Researcher: The target is a 4-vinyl reductase 4VR domain-containing protein from Actinomycetes: MTMQPMEVYRLWWLHDARWYQGVAKRFGQEVANEINAEALRFVATRVGKQVARAFAKPVNQADAKELAALFERCADIMFPNELRDGGVTALDEELLELTMRQNFAVVMVRMAGSLEGYQCPCTEIHAGWAEGLGVELSENRATGCLRHGDPQCRLLMRVAGTGE

The starting design is a 90-residue minibinder: GERDRRRLRKLRMILDAMLVLAPDPEYDPMHDELEEIIRAGESGETSVDEAIRQFREAVEDFLDYLAERDPEAAREIREGFDEEKRDILN

Modelled complex:
Amino acid sequence: MTMQPMEVYRLWWLHDARWYQGVAKRFGQEVANEINAEALRFVATRVGKQVARAFAKPVNQADAKELAALFERCADIMFPNELRDGGVTALDEELLELTMRQNFAVVMVRMAGSLEGYQCPCTEIHAGWAEGLGVELSENRATGCLRHGDPQCRLLMRVAGTGE
Amino acid sequence: GERDRRRLRKLRMILDAMLVLAPDPEYDPMHDELEEIIRAGESGETSVDEAIRQFREAVEDFLDYLAERDPEAAREIREGFDEEKRDILN
Repeated sequence: MTMQPMEVYRLWWLHDARWYQGVAKRFGQEVANEINAEALRFVATRVGKQVARAFAKPVNQADAKELAALFERCADIMFPNELRDGGVTALDEELLELTMRQNFAVVMVRMAGSLEGYQCPCTEIHAGWAEGLGVELSENRATGCLRHGDPQCRLLMRVAGTGE
Repeated sequence: GERDRRRLRKLRMILDAMLVLAPDPEYDPMHDELEEIIRAGESGETSVDEAIRQFREAVEDFLDYLAERDPEAAREIREGFDEEKRDILN
């Protein structure tokens, strides 16, 4: 059987979903949320290091558009855009916005009846990417969420110290 | 177009959620039917609107079957599906 990269990603999503729900059932959603975020931050840091290593120059010399592309590359490695339908854009010289119109984790927890107790790991993932890239964030927060009926998840990252 | 690709991806996310939430091999024929419906929409064998209609009907039938075995799970999944279903229609 020849598997496309996207099919492999989806199989690992099934694994992650089963783990989250299993932990939630046995130990509660608070524990499941903590473990989920911690694991994703760990992987995200490794991805950020890989992306930084492949960049043609030191990341501290990147402008906002280059930083947006680096964060988008991190996202594409972990969550291919076909599965999240979003992107990362520079809103100004230090502020980046990540958007997602689709989010499997939200679909999953909604159908499991566990939406209310779910905490999105997105800011932890972004912190991990930033850490791996060697970027300090002075702002890292959600401003829109599919969980709350917004048309997309929206997250802001303000970069501090990249001009050093 | 782009809207159609997004809607088909949502159907796959719902199928994946059903696989996670109703994993017993007894449900494999239902999972397979949902997969075939999505593939027909992706290939153009059916229109995306028709694939969505068939998918909705197949999920409702699946949930009716599941309700005989695990009524709590079926109820929760149906509630979540009703919300996702509205998304697909837009």

Where do they meet?

Modeller: The binder's first and fourth helices lie against a site that includes the target's helical stretches R10 to Q21 and F104 to A112, with strand and loop residues N81 to D85, Q102, N103 and G113 alongside. The structures are computer models, and every effect on binding is predicted from their interfaces rather than measured.

Researcher: The first variant is E to N at position 76, in the binder's fourth helix. The glutamate only grazes the target's R110 to G113.

Modeller: Predicted affinity is much higher, and this becomes the working design. N76 hydrogen-bonds to the backbone of the target's A112 and rests against A112 and G113. A short, neutral amide probably suits this helix end, where backbone carbonyls would disfavor an acid. Elsewhere, the binder's M13 and D16 gain contact with the target's W13.

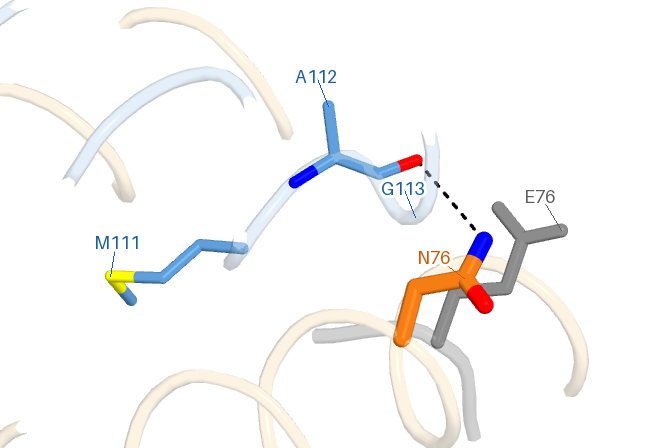
E to N at position 76 near the target's M111, A112 and G113, with the old side chain gray, the new one orange and target residues blue. Throughout, dashed lines are the polar contacts of just the one model drawn; the discussion ignores those that don't recur across predictions.

Researcher: What about R to A at position 12 with M to L at 13, in the first helix? R12 sits near a like charge, the target's R10, while M13 packs against the target's W13, L83, Q102, F104 and V107.

Modeller: The pair is computed to be unfavorable. A12 hardly reaches the target's R10, and L13 keeps only W13 and F104. Branched leucine may fit this patch less well than flexible methionine, though the substitutions aren't separated here.

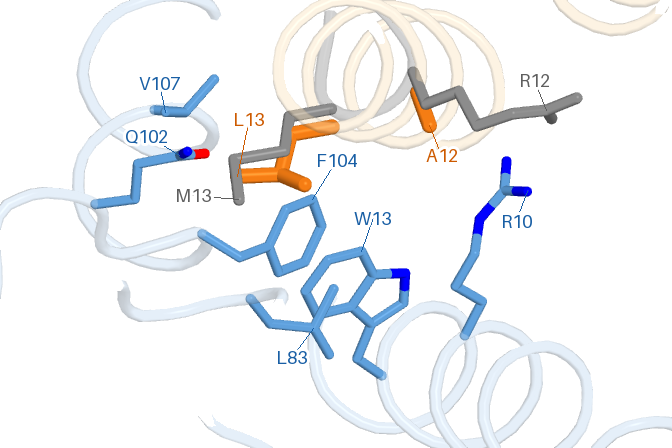
M to L at position 13 and R to A at 12, with the target's R10, W13, L83, Q102, F104 and V107.

Researcher: Suppose R to A at position 12 comes with D to A at 16. D16 forms a salt bridge with the target's R10, hydrogen-bonds to its W13 and packs against W13, L14 and F104.

Modeller: Predicted affinity is essentially unchanged, so the working design stays. A16 still touches the target's W13 and F104, but the polar bonds are gone. Either they contribute little, or removing the repulsion from the binder's R12 offsets their loss.

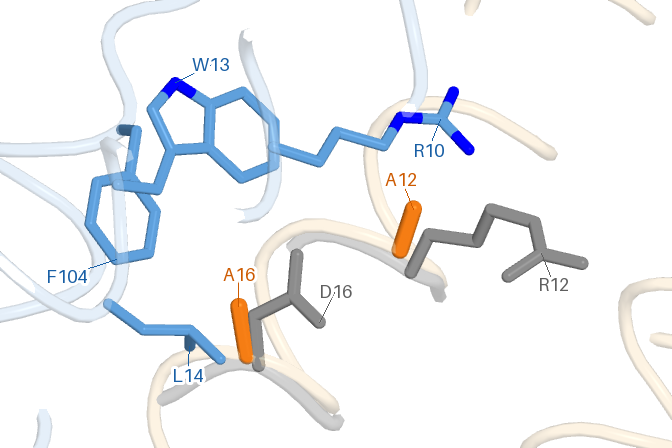
D to A at position 16 and R to A at 12, with the target's R10, W13, L14 and F104.

Researcher: And A to R at position 17? This first-helix alanine lies against the target's M108 and M111.

Modeller: That is computed to be highly unfavorable. The variant has no reliable bound arrangement, so its contacts can't be described. Presumably a long, charged side chain cannot fit against those methionines.

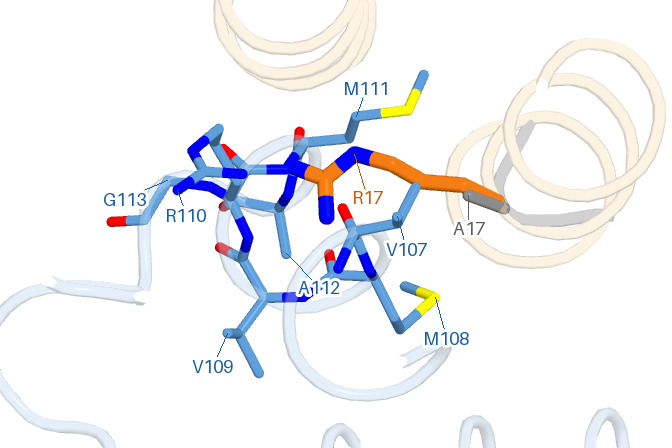
A to R at position 17, laid onto the earlier design's pose, with the target's V107 to G113.

Researcher: In the fourth helix, E83 rests against the target's R110. What does E to R at position 83 do?

Modeller: It lowers predicted affinity. R83 still touches the target's R110, now bringing two positive charges together, and the binder's E84 loses its packing there. Repulsion is a plausible contributor.

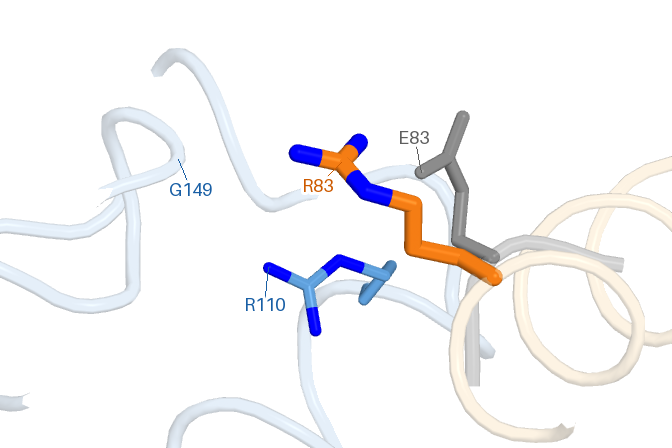
E to R at position 83, with the target's R110 and G149.

Researcher: Back at the alanine against the target's M108 and M111, how does A to G at position 17 fare?

Modeller: Predicted affinity is far lower. G17 scarcely meets the target's F104, M108 and M111, and the binder's M13 and D16 lose contact with the target's W13. Removing the methyl group probably leaves a gap, and glycine may also loosen the helix.

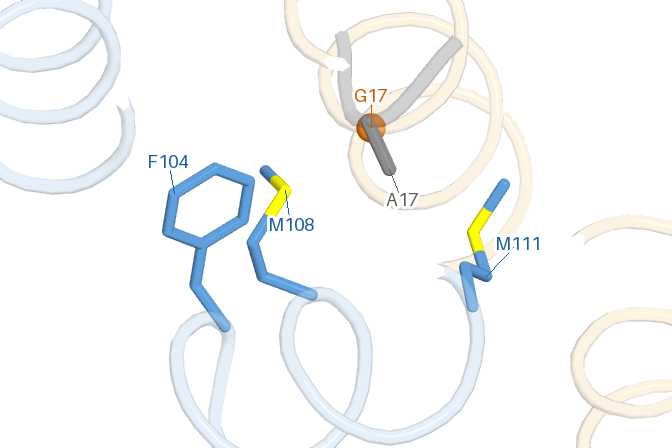
A to G at position 17, with the target's F104, M108 and M111.

Researcher: Take A to V at position 17, against those same methionines, with E to I at 84. The fourth helix's E84 packs against the target's V107 and R110 and forms a salt bridge with R110.

Modeller: Together they are computed to be strongly unfavorable. V17 adds the target's F104 and V107 to its contacts, and I84 adds M111 but gives up the salt bridge, while the binder's E83 gains one. Some first-helix contacts with the target's L83, Q102 and F104 disappear. Valine may crowd a tight spot, but either substitution could be responsible.

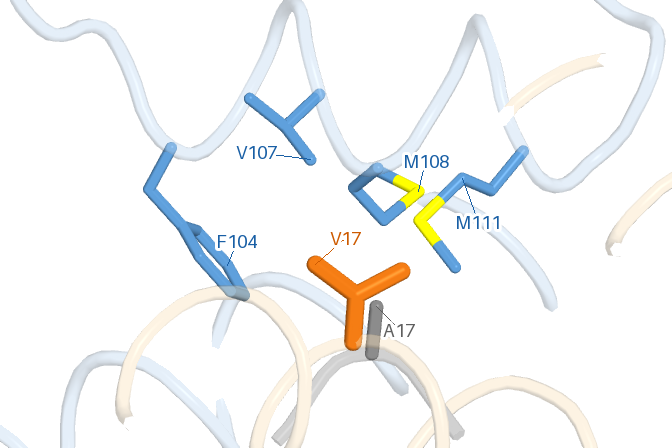
A to V at position 17, with the target's F104, V107, M108 and M111.

Researcher: Next is V to Y at position 20 with E to Y at 83. V20, late in the first helix, touches the target's L14, A17, R18 and M108, and its backbone hydrogen-bonds to R18. E83 lies against the target's R110.

Modeller: Predicted affinity is lower. Y20 keeps those contacts and adds a hydrogen bond to the backbone of the target's M108, and Y83 still meets R110. However, the binder's M13 and D16 lose the target's W13. The larger ring at 20 may shift the helix, and losing the acid at 83 may also matter.

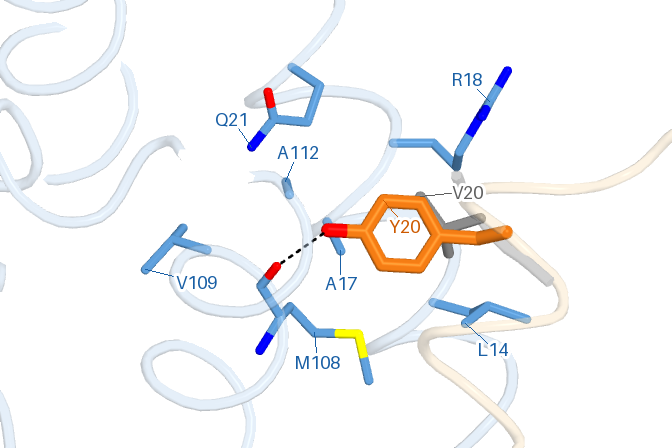
V to Y at position 20, with the target's L14, A17, R18, Q21, M108, V109 and A112.

Researcher: What about N to G at position 76? The asparagine bonds to the backbone of the target's A112 and packs against A112 and G113.

Modeller: This gives much lower predicted affinity. G76 only brushes the target's R110 and M111. Neither glycine nor the original glutamate makes that hydrogen bond, which suggests the amide's fit is what matters.

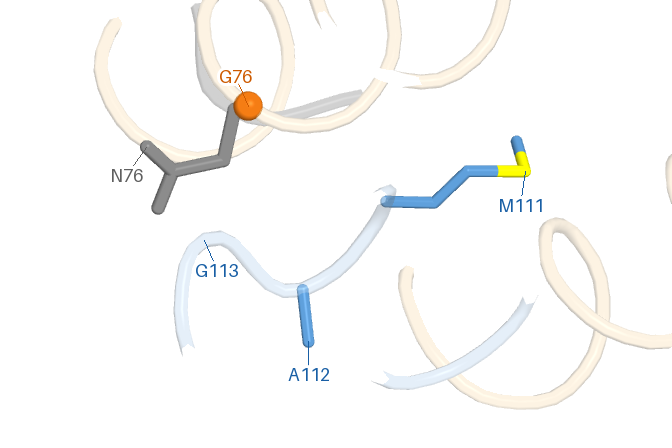
N to G at position 76, with the target's M111, A112 and G113.

Researcher: Consider V to A at position 20 with L to F at 21. V20 contacts the target's L14, A17, R18 and M108, and neighboring L21 contacts its M108, M111 and A112.

Modeller: The combination is computed to be unfavorable. A20 retains only the target's R18, backbone bond included, while F21 keeps leucine's partners and adds Q21. The binder's hydrogen bonds to the target's W13 and E82 are lost. Alanine may underfill its space, or phenylalanine may crowd its own.

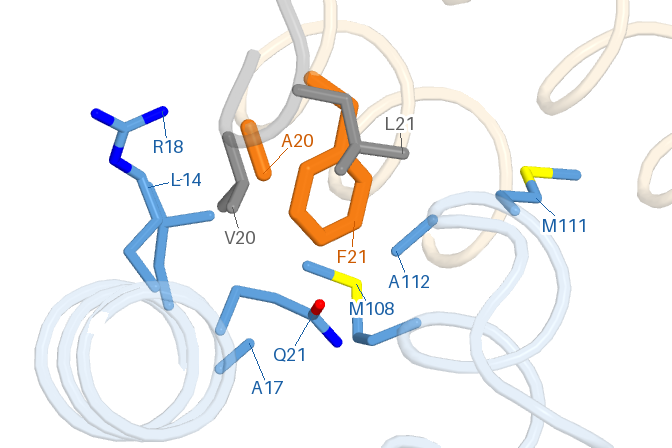
L to F at position 21 and V to A at 20, with the target's L14, A17, R18, Q21, M108, M111 and A112.

Researcher: And V to W at position 20 alone, where valine sits among the target's L14, A17, R18 and M108?

Modeller: Predicted affinity is sharply lower. W20 reaches the target's Q21 and A112 but loses L14 and the backbone bond to R18. The binder's hydrogen bonds to the target's W13 and E82 go too. The bulky ring probably keeps the helix from seating as before.

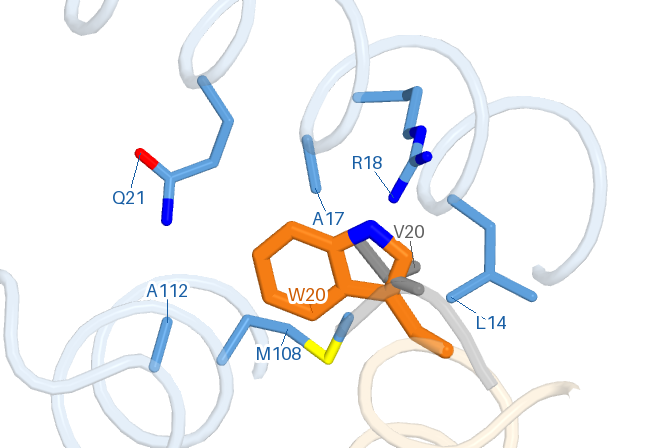
V to W at position 20, with the target's L14, A17, R18, Q21, M108 and A112.

Researcher: How about R to H at position 5 with M to L at 13? R5, early in the first helix, has no consistent target contact, and M13 touches the target's W13, L83, Q102, F104 and V107.

Modeller: Here predicted affinity is lower. H5 also stays clear of the target. L13 loses the target's L83, and the binder's R6 loses its backbone bond to Q102. Both leucine variants give up L83, which points toward methionine's reach, although neither tests leucine alone.

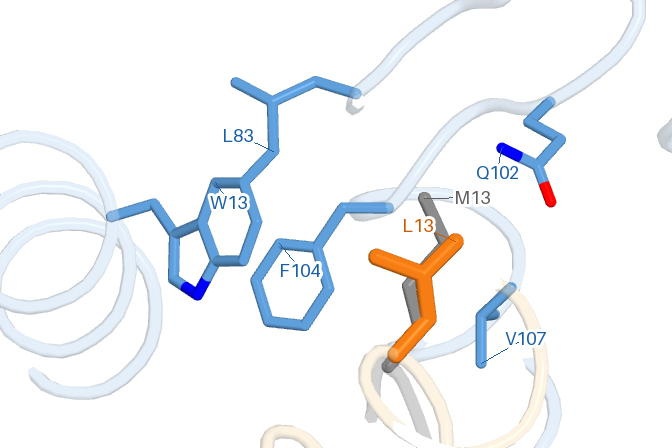
M to L at position 13, with the target's W13, L83, Q102, F104 and V107.

Researcher: The first helix's R9 packs against the target's E82 and hydrogen-bonds to its backbone. What happens with R to G at position 9?

Modeller: Predicted affinity is about the same, and the substitution isn't kept. G9 merely skims the target's Q102, while the binder's R6 and K10 gain packing against Q102 and V107, respectively. Those may compensate, or arginine's bond may be worth little where water competes for it.

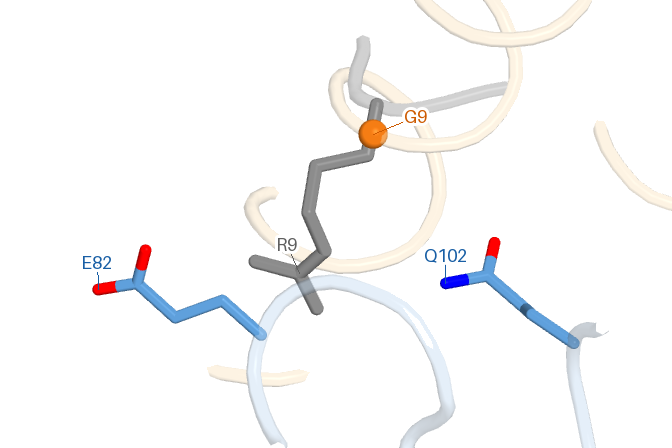
R to G at position 9, with the target's E82 and Q102.

Researcher: Then L to M at position 21, where leucine rests on the target's M108, M111 and A112?

Modeller: It is computed to be very unfavorable. M21 touches the target's Q21 and A112 but leaves both target methionines, and the binder's M13 and D16 lose the target's W13. Leucine's shape seems to matter, since a similarly hydrophobic side chain doesn't replace it.

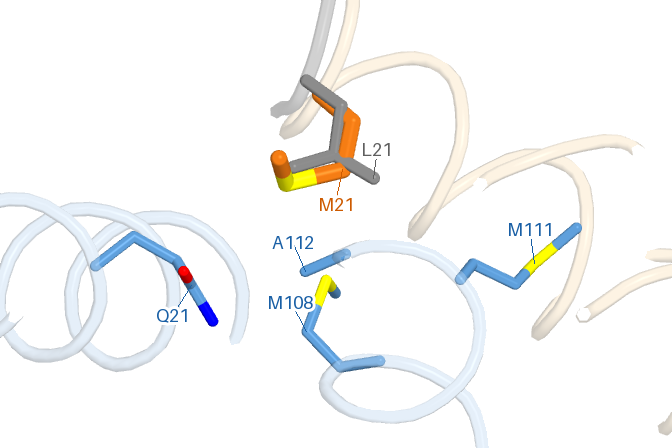
L to M at position 21, with the target's Q21, M108, M111 and A112.

Researcher: What about L to M at position 11 with D to M at 16, both in the first helix? L11 has no regular target contact. D16 has its salt bridge to the target's R10, its hydrogen bond to W13 and packing against W13, L14 and F104.

Modeller: Predicted affinity is higher, and both substitutions enter the working design. M11 remains away from the target, while M16 trades the polar bonds for packing against the target's R10, L14, L83 and F104. The binder's K10 also gains the target's Q102 and V107. Methionine plausibly suits this largely nonpolar patch better than aspartate, though an indirect contribution from M11 can't be excluded.

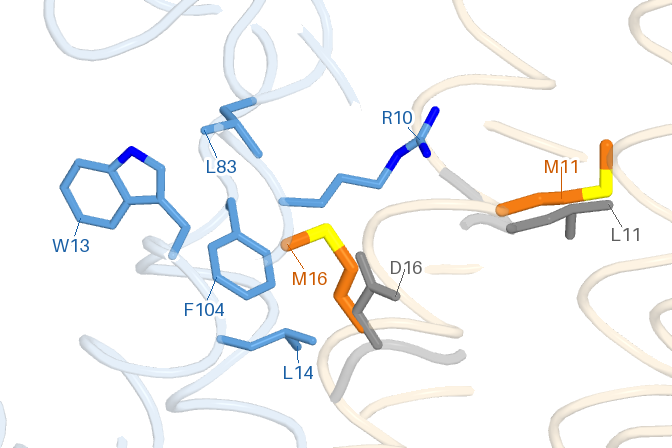
D to M at position 16 and L to M at 11, with the target's R10, W13, L14, L83 and F104.

Researcher: And I to M at position 77? This fourth-helix residue makes a backbone-to-backbone hydrogen bond with the target's M111.

Modeller: The change is computed to be roughly neutral and isn't carried forward. M77 keeps the bond and adds packing against the target's M111, while the binder's M18 loses its own contact there. The two may cancel.

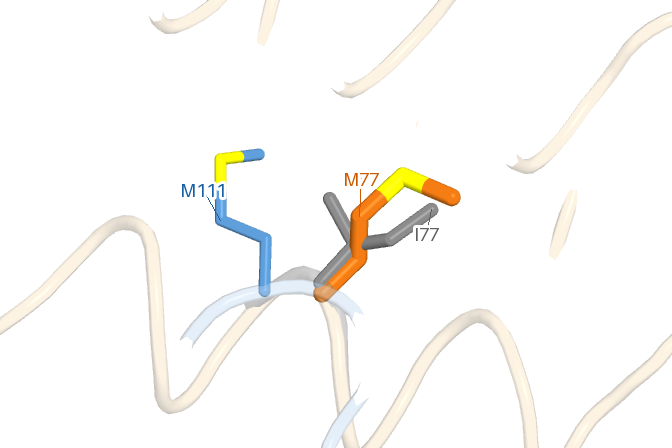
I to M at position 77, with the target's M111.

Researcher: Which design is best overall?

Modeller: The one with E to N at position 76, L to M at 11 and D to M at 16. Its interface is modelled with confidence, and its predicted affinity is much higher than the starting design's.

Its sequence is: GERDRRRLRKMRMILMAMLVLAPDPEYDPMHDELEEIIRAGESGETSVDEAIRQFREAVEDFLDYLAERDPEAARNIREGFDEEKRDILN

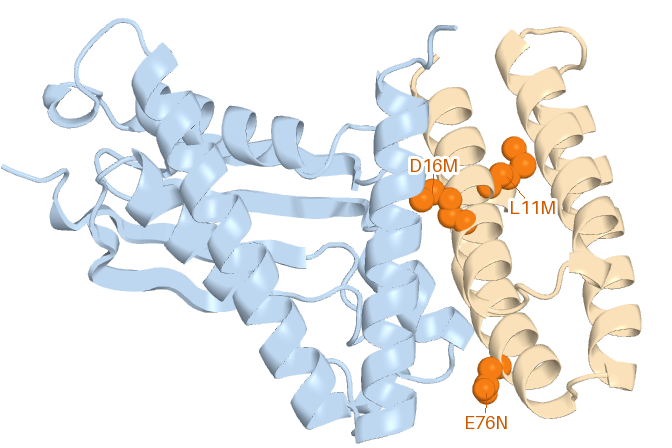
The whole final complex, with the target pale blue, the binder pale orange and side chains that differ from the start as orange spheres.

Researcher: So what does this target want from a binder?

Modeller: The predictions favor a closely fitted hydrophobic face on the binder's first helix. That means alanine at 17 and leucine at 21 against the target's M108 and M111, and compact valine at 20 beside its L14 and R18. Methionines at 13 and 16, against the target's L83 and F104, also appear favored, though that evidence comes from paired substitutions.

On the binder's fourth helix, they favor asparagine at 76 to bond with the backbone of the target's A112 and, less certainly, glutamates at 83 and 84 near its R110. Binder positions 9 and 77 look more tolerant. The predictions argue against glycine at 17 or 76, arginine at 17 or 83, large aromatic rings at 20 and methionine at 21.